Reading a minibinder's interface, change by change

The target is a GIY-YIG catalytic domain-containing protein from Brevundimonas, and the sequence used here may be just one domain of it.

Target: MLAEFQMYPARSLASSWAEVVEGPGCYIMVLLDHENEVNAALLSHASEVPVFAMWPLLYVGATGDNLRARLKNHLGLETRASSLRQSAGLLLQDSLGLHVHPIAGERYFCFSDETILTEWLLENTLVGICPHDDPFSLEDQFLAAQPGLFNISGCAPTPITHRLRSLRDRASGRHLQ

Starting design: QTNAEQLENVRNHQRDHSPDIKADGKEKIDNMDDLSPEEKEEKFEKYLKVVDRIQKKINRKVERQKAKEAAEAQ

Folding the sequences together gives this model.
């Protein structure tokens, strides 16, 4: 249901953080356009692409604290601190040429790759924002009905969530074969 | 709200914030200590092309959705 989300280009949020609402709430991320090769490849990871209104749905999230701070983190440069970015980076890594940093304790991607991922997010996504006093209950309702492509926690297991968990576990452990 | 009205709100937001988006990009690029003035100018020109590309995508989607909803109302 679209009724309660205000939708914004991700670039607009990242350029005017002081204007983004604070406080608790839910947010979604959707794909603006899927007619190019990179975005088509991203969507090919799913047998059925999740949809929110007219857009492929990438992520549903919530915070009990501060919407502005949470979104600033997701659209920043620190993939290690962002489940959204970890999923996006792992699914886009071949198409964007991203490489998980081999050394434990370092950045998730090197700085130049973090920048490439952020540029992809800012150019290709819209973010919906819904301030809400009970954001985790609302998030649970959305995740039960329709999780996004990047969602792992709070979702029914699917082949892509298993793949994402495995990829994330390896990236966190920096497995040196 | 219809899907076309929601897309129109997205377009209006992008348009209204375009000066802030350009100023923010300029400020961030100017603060890159490892770039020459010429490299900063080139990077800013590329940034402006990205901003323009985003706006054109949104404009096209608004017009397609309006046309779709007008056809469905008949």
């Amino acid at each position: 249901m679209l009724a309660e989300f205000q939708m914004y280009p991700a670039r607009s949020l990242a350029s005017s953080w002081a204007e983004v609402v604070e406080g608790p709430g839910c947010y979604i991320m959707v794909l603006l356009d899927h007619e190019n090769e990179v975005n088509a490849a991203l969507l090919s990871h799913a047998s059925e692409v999740p949809v929110f209104a007219m857009w492929p749905l990438l992520y549903v999230g919530a915070t009990g604290d501060n919407l502005r701070a949470r979104l600033k983190n997701h659209l920043g440069l620190e993939t290690r601190a962002s489940s959204l970015r970890q999923s996006a980076g792992l699914l886009l890594q071949d198409s964007l040429g991203l490489h998980v940093h081999p050394i434990a304790g370092e950045r998730y991607f090197c700085f130049s790759d973090e920048t490439i991922l952020t540029e992809w997010l800012l150019e290709n996504t819209l973010v919906g924002i819904c301030p809400h006093d009970d954001p985790f209950s609302l998030e649970d309702q959305f995740l039960a009905a329709q999780p996004g492509l990047f969602n792992i926690s709070g979702c029914a297991p699917t082949p892509i969530t298993h793949r994402l968990r495995s990829l994330r576990d390896r990236a966190s452990g920096r497995h040196l074969q | 709200q219809t899907n076309a009205e929601q897309l129109e709100n997205v377009r209006n937001h992008q348009r209204d914030h375009s000066p802030d988006i350009k100023a923010d990009g300029k400020e961030k690029i100017d603060n890159m200590d490892d770039l020459s003035p010429e490299e900063k100018e080139e990077k800013f020109e590329k940034y402006l092309k990205v901003v323009d590309r985003i706006q054109k995508k949104i404009n096209r989607k608004v017009e397609r959705q309006k046309a779709k909803e007008a056809a469905e109302a008949q």

The design is a 74-residue minibinder that meets the target with two helices. On the first, binder L7 and V10 rest on a largely hydrophobic patch formed by target M7, P9, M54 and W55, while H13, Q14, H17 and I21 follow the target from Y8 to E19. On the second, binder V50, R53 and I54 gather around target E123, and K57, I58, K61 and R64 face the loop bearing target L32, D33 and E35.

Every structure and binding effect described here is computed, not measured. Each round alters the working design, meaning the best one so far, and is judged against it.

Problem 1. Binder V10, on the first helix, lies against target M7 and P9. With V10D, would the binder be predicted to hold the target more firmly?

Solution. No, far less firmly, and V10 stays. The variant has no reliable modelled position on the target. Aspartate probably pays heavily for giving up water beside nonpolar side chains that cannot offset its charge.

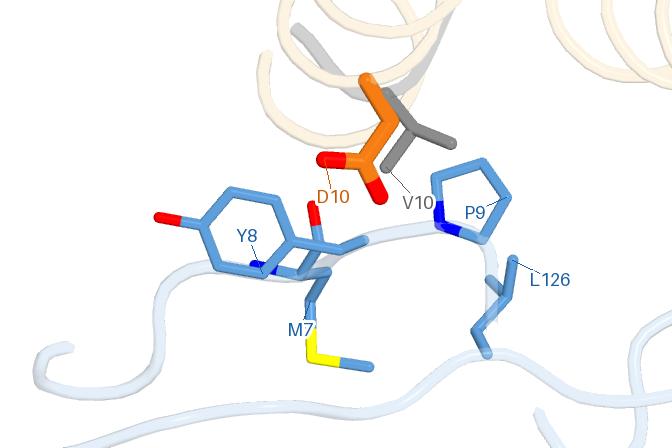
V10D laid onto the earlier design's pose near target M7, Y8, P9 and L126, with the old side chain gray, the new one orange and target residues blue. Only one of the repeated predictions is pictured each time, with dashes for its possible hydrogen bonds; the discussion ignores those that don't recur across predictions.

Problem 2. Binder Y47, on the second helix, only grazes target R11 and S15. Would Y47K make a stronger or a weaker candidate?

Solution. Much weaker, the prediction suggests, so Y47 remains. No convincing complex emerges. Such light contacts hardly explain this, but lysine may be repelled by target R11, or the tyrosine ring may help hold the binder's helices together.

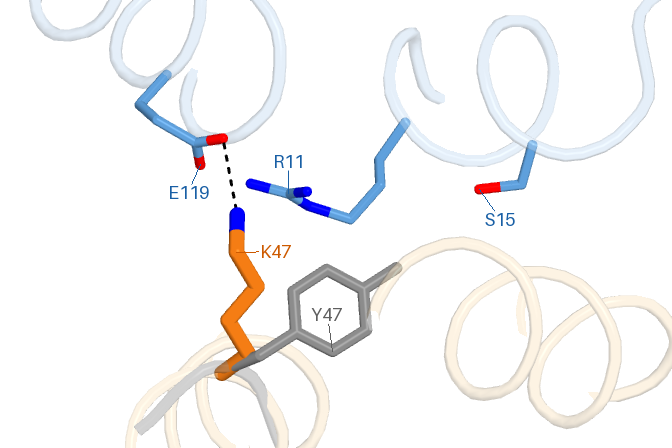
Y47K beside target R11, S15 and E119.

Problem 3. Binder N59, on the second helix, makes no lasting contact with the target. Is N59D an upgrade?

Solution. Yes, a predicted upgrade, and it enters the working design. D59 also stays clear of the target. Elsewhere, binder V10 reaches target L126, and binder H13 takes over from Q14 in hydrogen bonding to target S12. Any benefit is presumably indirect, since the contacts at position 59 do not explain it.

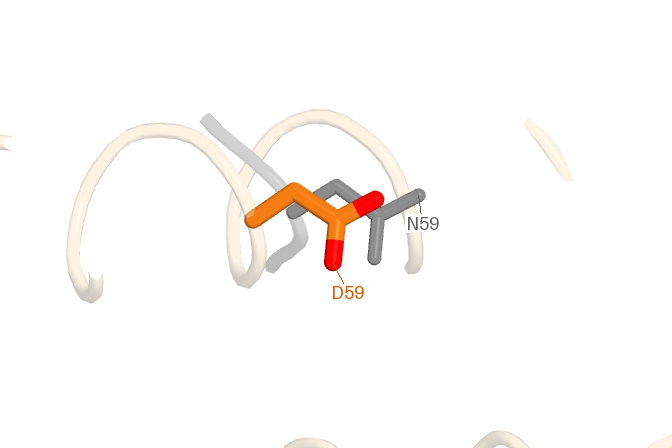
N59D, with no target residue close enough to draw.

Problem 4. Binder I54 rests against target R11 and E123. Which label fits I54Q: beneficial, detrimental or neutral?

Solution. Beneficial, by a large predicted margin, and Q54 is carried forward. It still touches target E123 and adds hydrogen bonds to R11 and the backbone of L122 and E123. An amide can both donate and accept hydrogen bonds, so it likely satisfies polar groups that isoleucine merely covered. The gain comes even though binder R53 loses its salt bridge to target E123.

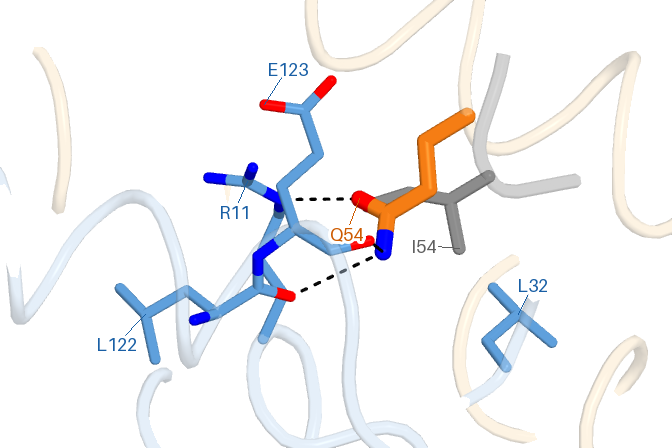
I54Q among target R11, L32, L122 and E123.

Problem 5. On the first helix, binder Q6 now brushes target A53 and W55, and binder Q14 lies against target P9 and S12. With Q6M and Q14N together, is a firmer hold expected?

Solution. No, a much looser one, and both are dropped. The binder is modelled in a different pose, with M6 against target L32 and D33, and N14 touching target Q6 and hydrogen bonding to the backbone of M7. The original fit seems to be disrupted, though neither change can be singled out.

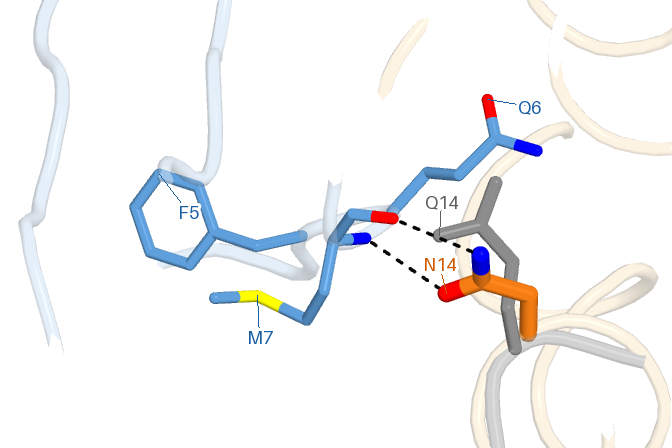
Q14N near target F5, Q6 and M7, with the old binder laid onto the new pose.

Problem 6. Binder N12 sits on the first helix without a regular partner on the target. Does N12D give a stronger or a weaker candidate?

Solution. Neither; it seems equivalent in the prediction, and N12 is kept. D12 finds no partner either, so its charge probably just faces water. The substitution that helped at position 59 is evidently no general recipe.

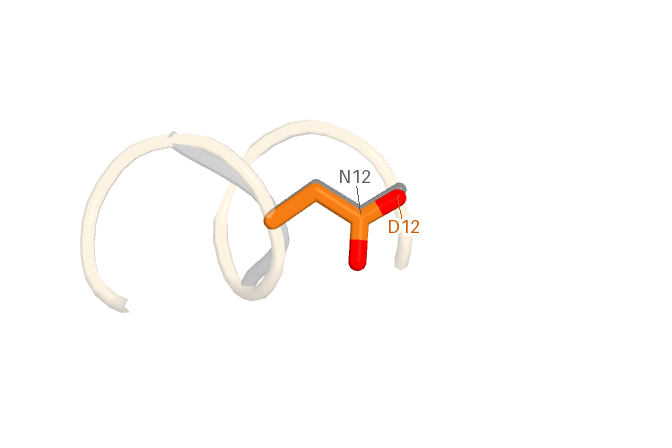
N12D, with no target residue near enough to show.

Problem 7. Binder V50, on the second helix, lightly touches target R11, E119 and E123. Does V50H count as an upgrade?

Solution. No, a predicted downgrade, so V50 stays. H50 leans on target E123 and hydrogen bonds to it, but an added bond need not be a net gain. The cost of fitting a larger, polar side chain here may outweigh it.

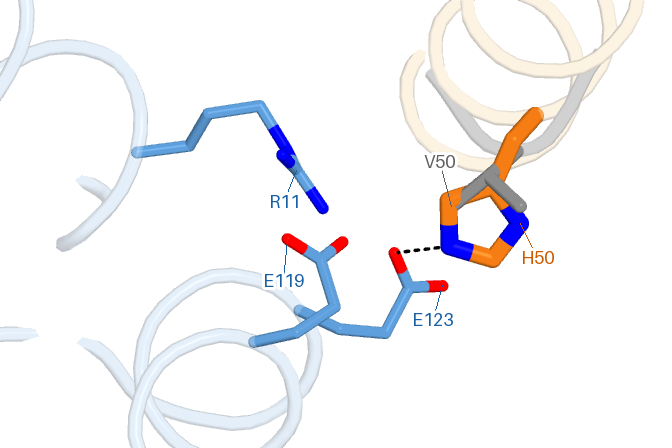
V50H facing target R11, E119 and E123.

Problem 8. Binder Q14 touches target P9 and S12, while binder K61 lies against target L32 and D33 and forms a salt bridge with D33. Is Q14F with K61Q beneficial, detrimental or neutral?

Solution. Neutral, as computed, and the pair is not adopted. F14 settles against target P9 and R11. Q61 gives up the salt bridge but still touches target L32 and hydrogen bonds to its backbone, and binder R53 pairs with target E123 again. A gain and a loss may cancel, or both changes may matter little.

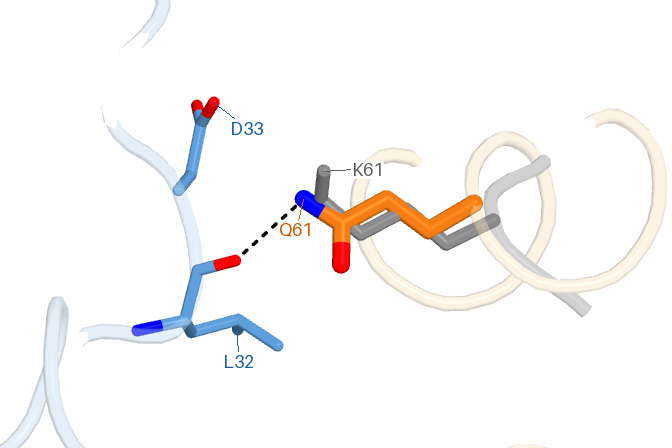
K61Q next to target L32 and D33.

Problem 9. Binder V10 nestles against target M7, P9 and L126, and binder K57 forms a salt bridge with target D33. Would V10E with K57F be expected to tighten the hold?

Solution. No, it is predicted to loosen greatly, and both are discarded. The variant cannot be placed on the target with confidence. As in round 1, a negative charge at position 10 is a likely culprit, but removing the lysine's salt bridge could also contribute.

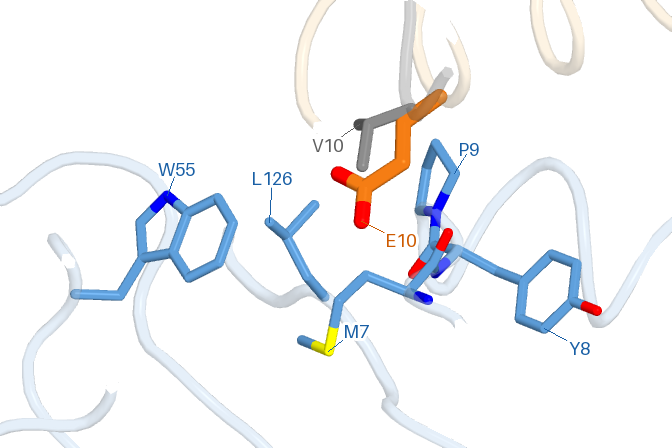
V10E laid onto the earlier design's pose, near target M7, Y8, P9, W55 and L126.

Problem 10. Binder H13, on the first helix, touches target Y8, P9 and S12 and hydrogen bonds to S12. Is the H13L variant a stronger or a weaker candidate?

Solution. Weaker, the prediction indicates, and H13 is retained. L13 reaches only target Y8, and binder Q14 slips off target P9 and S12. Histidine probably suits this spot because it offers both a ring for packing and a nitrogen for the serine's hydroxyl, whereas leucine can only pack.

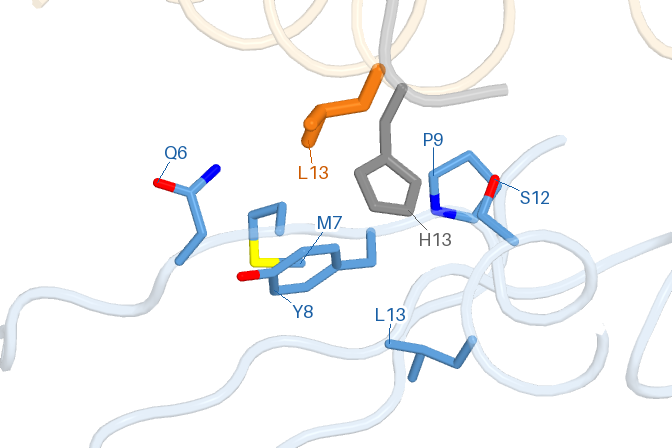
H13L near target Y8, P9 and S12.

Problem 11. Binder Q14 sits against target P9 and S12, and binder I58 against target L32. Is Q14F with I58L an upgrade?

Solution. Yes, the pair is a predicted upgrade, and both join the working design. F14 spreads over target P9, R11 and S12, L58 keeps the contact with L32, and binder R53 regains its salt bridge to target E123. The ring plausibly covers the proline and the arginine's stem well, and leucine favors a helix more than isoleucine does. Neither change is tested alone, so the credit belongs to the pair.

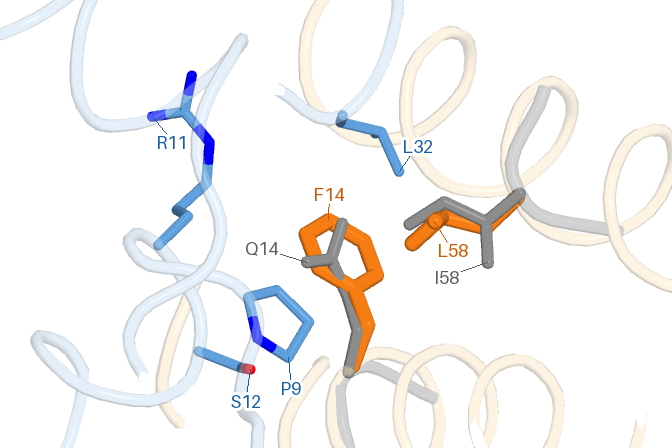
Q14F and I58L with target P9, R11, S12 and L32.

Problem 12. Binder I21, on the first helix, fits against target R11, S12 and S15. Would you call I21W beneficial, detrimental or neutral?

Solution. Detrimental, and severely so in the prediction; I21 stays. W21 touches only target R11, and binder H13 and F14 lose their packing against target S12. The bulky indole probably props the helix away from the surface.

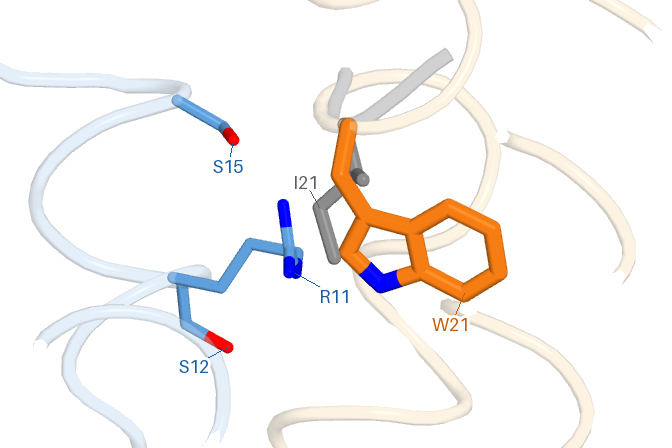
I21W beside target R11, S12 and S15.

Problem 13. Binder I21 is again the site, with its contacts to target R11, S12 and S15. Would I21M give a firmer predicted hold?

Solution. No, about as firm as before, so isoleucine is kept. M21 touches the same target residues. Methionine is flexible and close to isoleucine in volume, which likely lets it fill the same space.

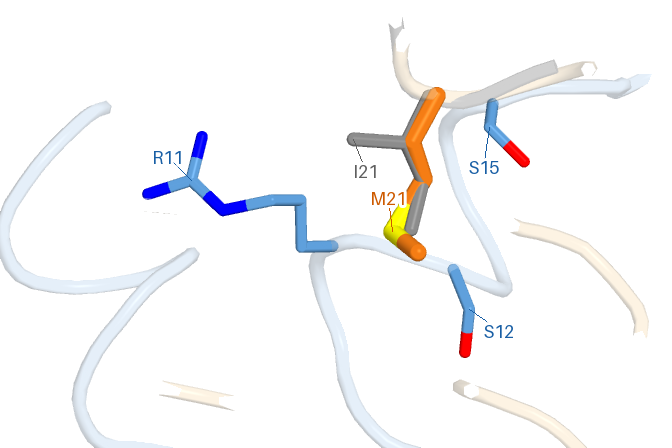
I21M beside target R11, S12 and S15.

Problem 14. Binder D20, on the first helix, touches target S15 and lies near the like charge of target E19. Does D20T make the candidate stronger or weaker?

Solution. Neither; the two come out about level in the prediction, and D20 remains. T20 removes the like-charge pairing but only skims target S15 and S16, and binder H13 and F14 pack less against target S12. The repulsion may be mild, or its relief may be offset by lost packing.

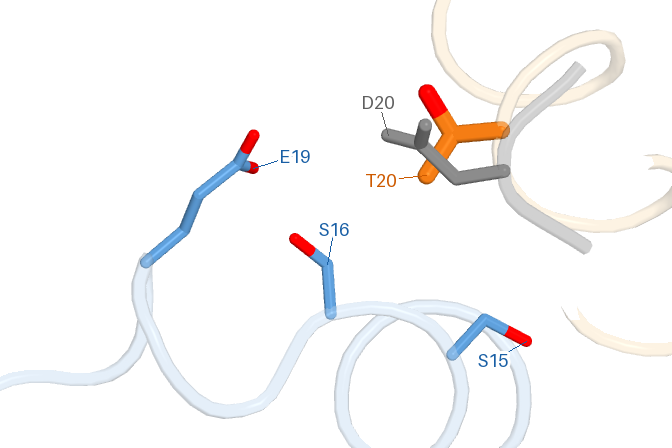
D20T near target S15, S16 and E19.

Problem 15. Binder Q54 lies against target R11 and E123, hydrogen bonding to R11 and the backbone of L122, and binder R64 forms a salt bridge with target E35. Is Q54V with R64K an upgrade?

Solution. No, a computed downgrade, and neither is kept. K64 preserves the salt bridge, while V54 loses the hydrogen bonds and scarcely reaches target E123. Together with round 4, this points to the missing amide as the likelier cause, though R64K is not tested separately.

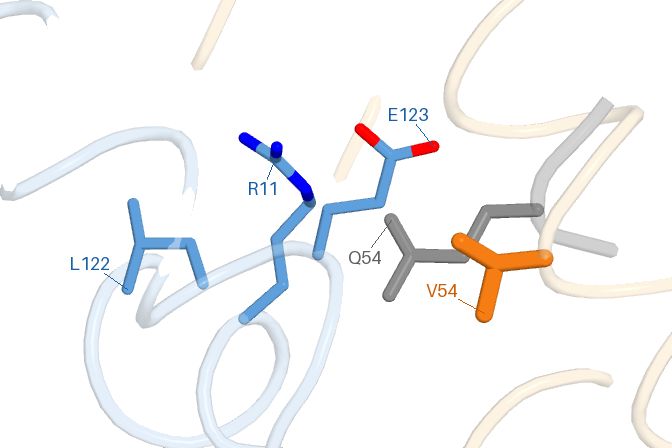
Q54V near target R11, L122 and E123.

Problem 16. Binder F14 covers target P9, R11 and S12, and binder V50 grazes target R11, E119 and E123. Which describes F14E with V50Q: beneficial, detrimental or neutral?

Solution. Detrimental, by prediction, so the working design is unchanged. E14 touches target P9 and hydrogen bonds to S12 but leaves R11. Q50 hydrogen bonds to target E119 and E123, while binder R53 loses its salt bridge to E123. The new bonds apparently fail to repay what is lost, echoing round 7, although either change could be responsible.

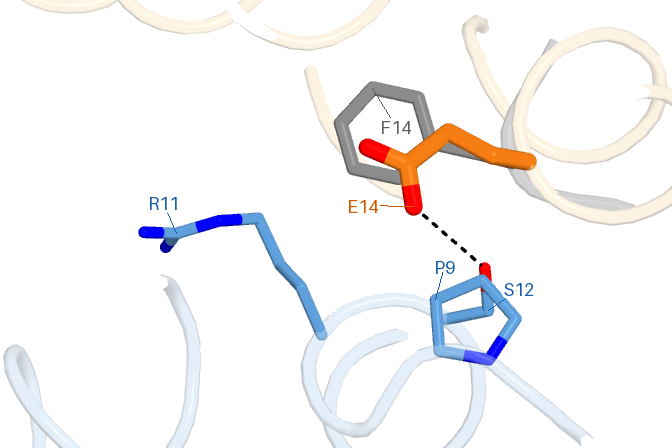
F14E beside target P9, R11 and S12.

Problem 17. Binder Q6 now rests against target W55. With Q6F, would the modelled binder hold on more firmly?

Solution. No, less firmly, and Q6 stays. F6 contacts target L2 instead of W55, and farther along the helix binder H13, F14 and D20 lose packing against target S12 or S15. The ring may not fit where glutamine does and so may nudge the helix.

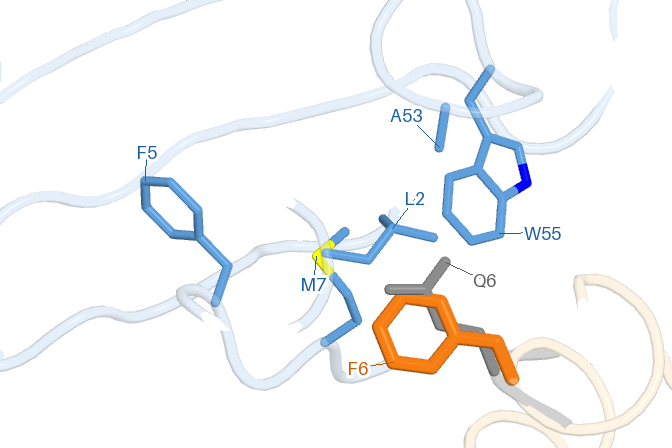
Q6F among target L2, F5, M7, A53 and W55.

Problem 18. Binder I21 still meets target R11, S12 and S15. Would I21V yield a stronger or a weaker candidate?

Solution. Neither; it seems equivalent as modelled, and I21 is retained. V21 keeps the same partners, although binder D20 no longer touches target S15. Taken with methionine and tryptophan, this suggests the site accepts modest hydrophobic side chains but not a very large one.

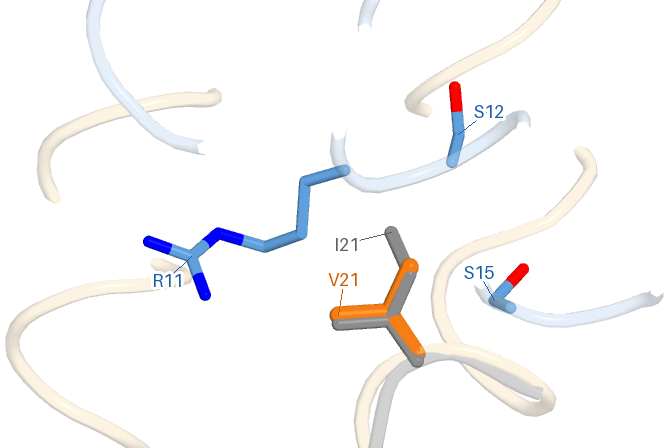
I21V beside target R11, S12 and S15.

The best design overall is the one from round 11, carrying Q14F, I54Q, I58L and N59D. It is predicted to be far better than the start, with a confidently modelled interface.

Final design: QTNAEQLENVRNHFRDHSPDIKADGKEKIDNMDDLSPEEKEEKFEKYLKVVDRQQKKLDRKVERQKAKEAAEAQ

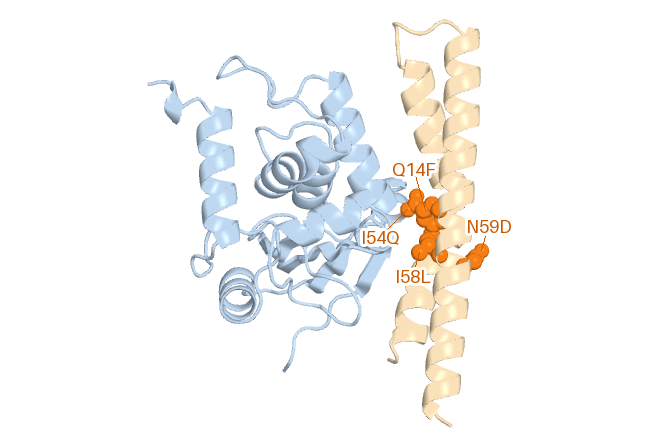
The whole final complex, with the target pale blue, the binder pale orange and side chains that differ from the start as orange spheres.

Along the binder's first helix, the predictions favor a nonpolar valine at 10 against target M7, P9 and L126, a histidine at 13 that can hydrogen bond to target S12, and a modest hydrophobic residue at 21. Glutamine is preferred to phenylalanine at 6. Phenylalanine at 14, over target P9 and R11, is favored in company with leucine at 58, against target L32.

On the second helix, the clearest predicted gain is glutamine at 54, bonding to target R11 and the backbone near L122. Tyrosine at 47, valine at 50 and aspartate at 59 are also favored, despite little or no direct contact. Binder R53, K57, K61 and R64 supply positive partners for target E123, D33 and E35, though none is tested alone.

The predictions disfavor an acidic residue at 10, leucine at 13, tryptophan at 21 and lysine at 47. They also caution against larger polar residues at 50, even ones that add hydrogen bonds.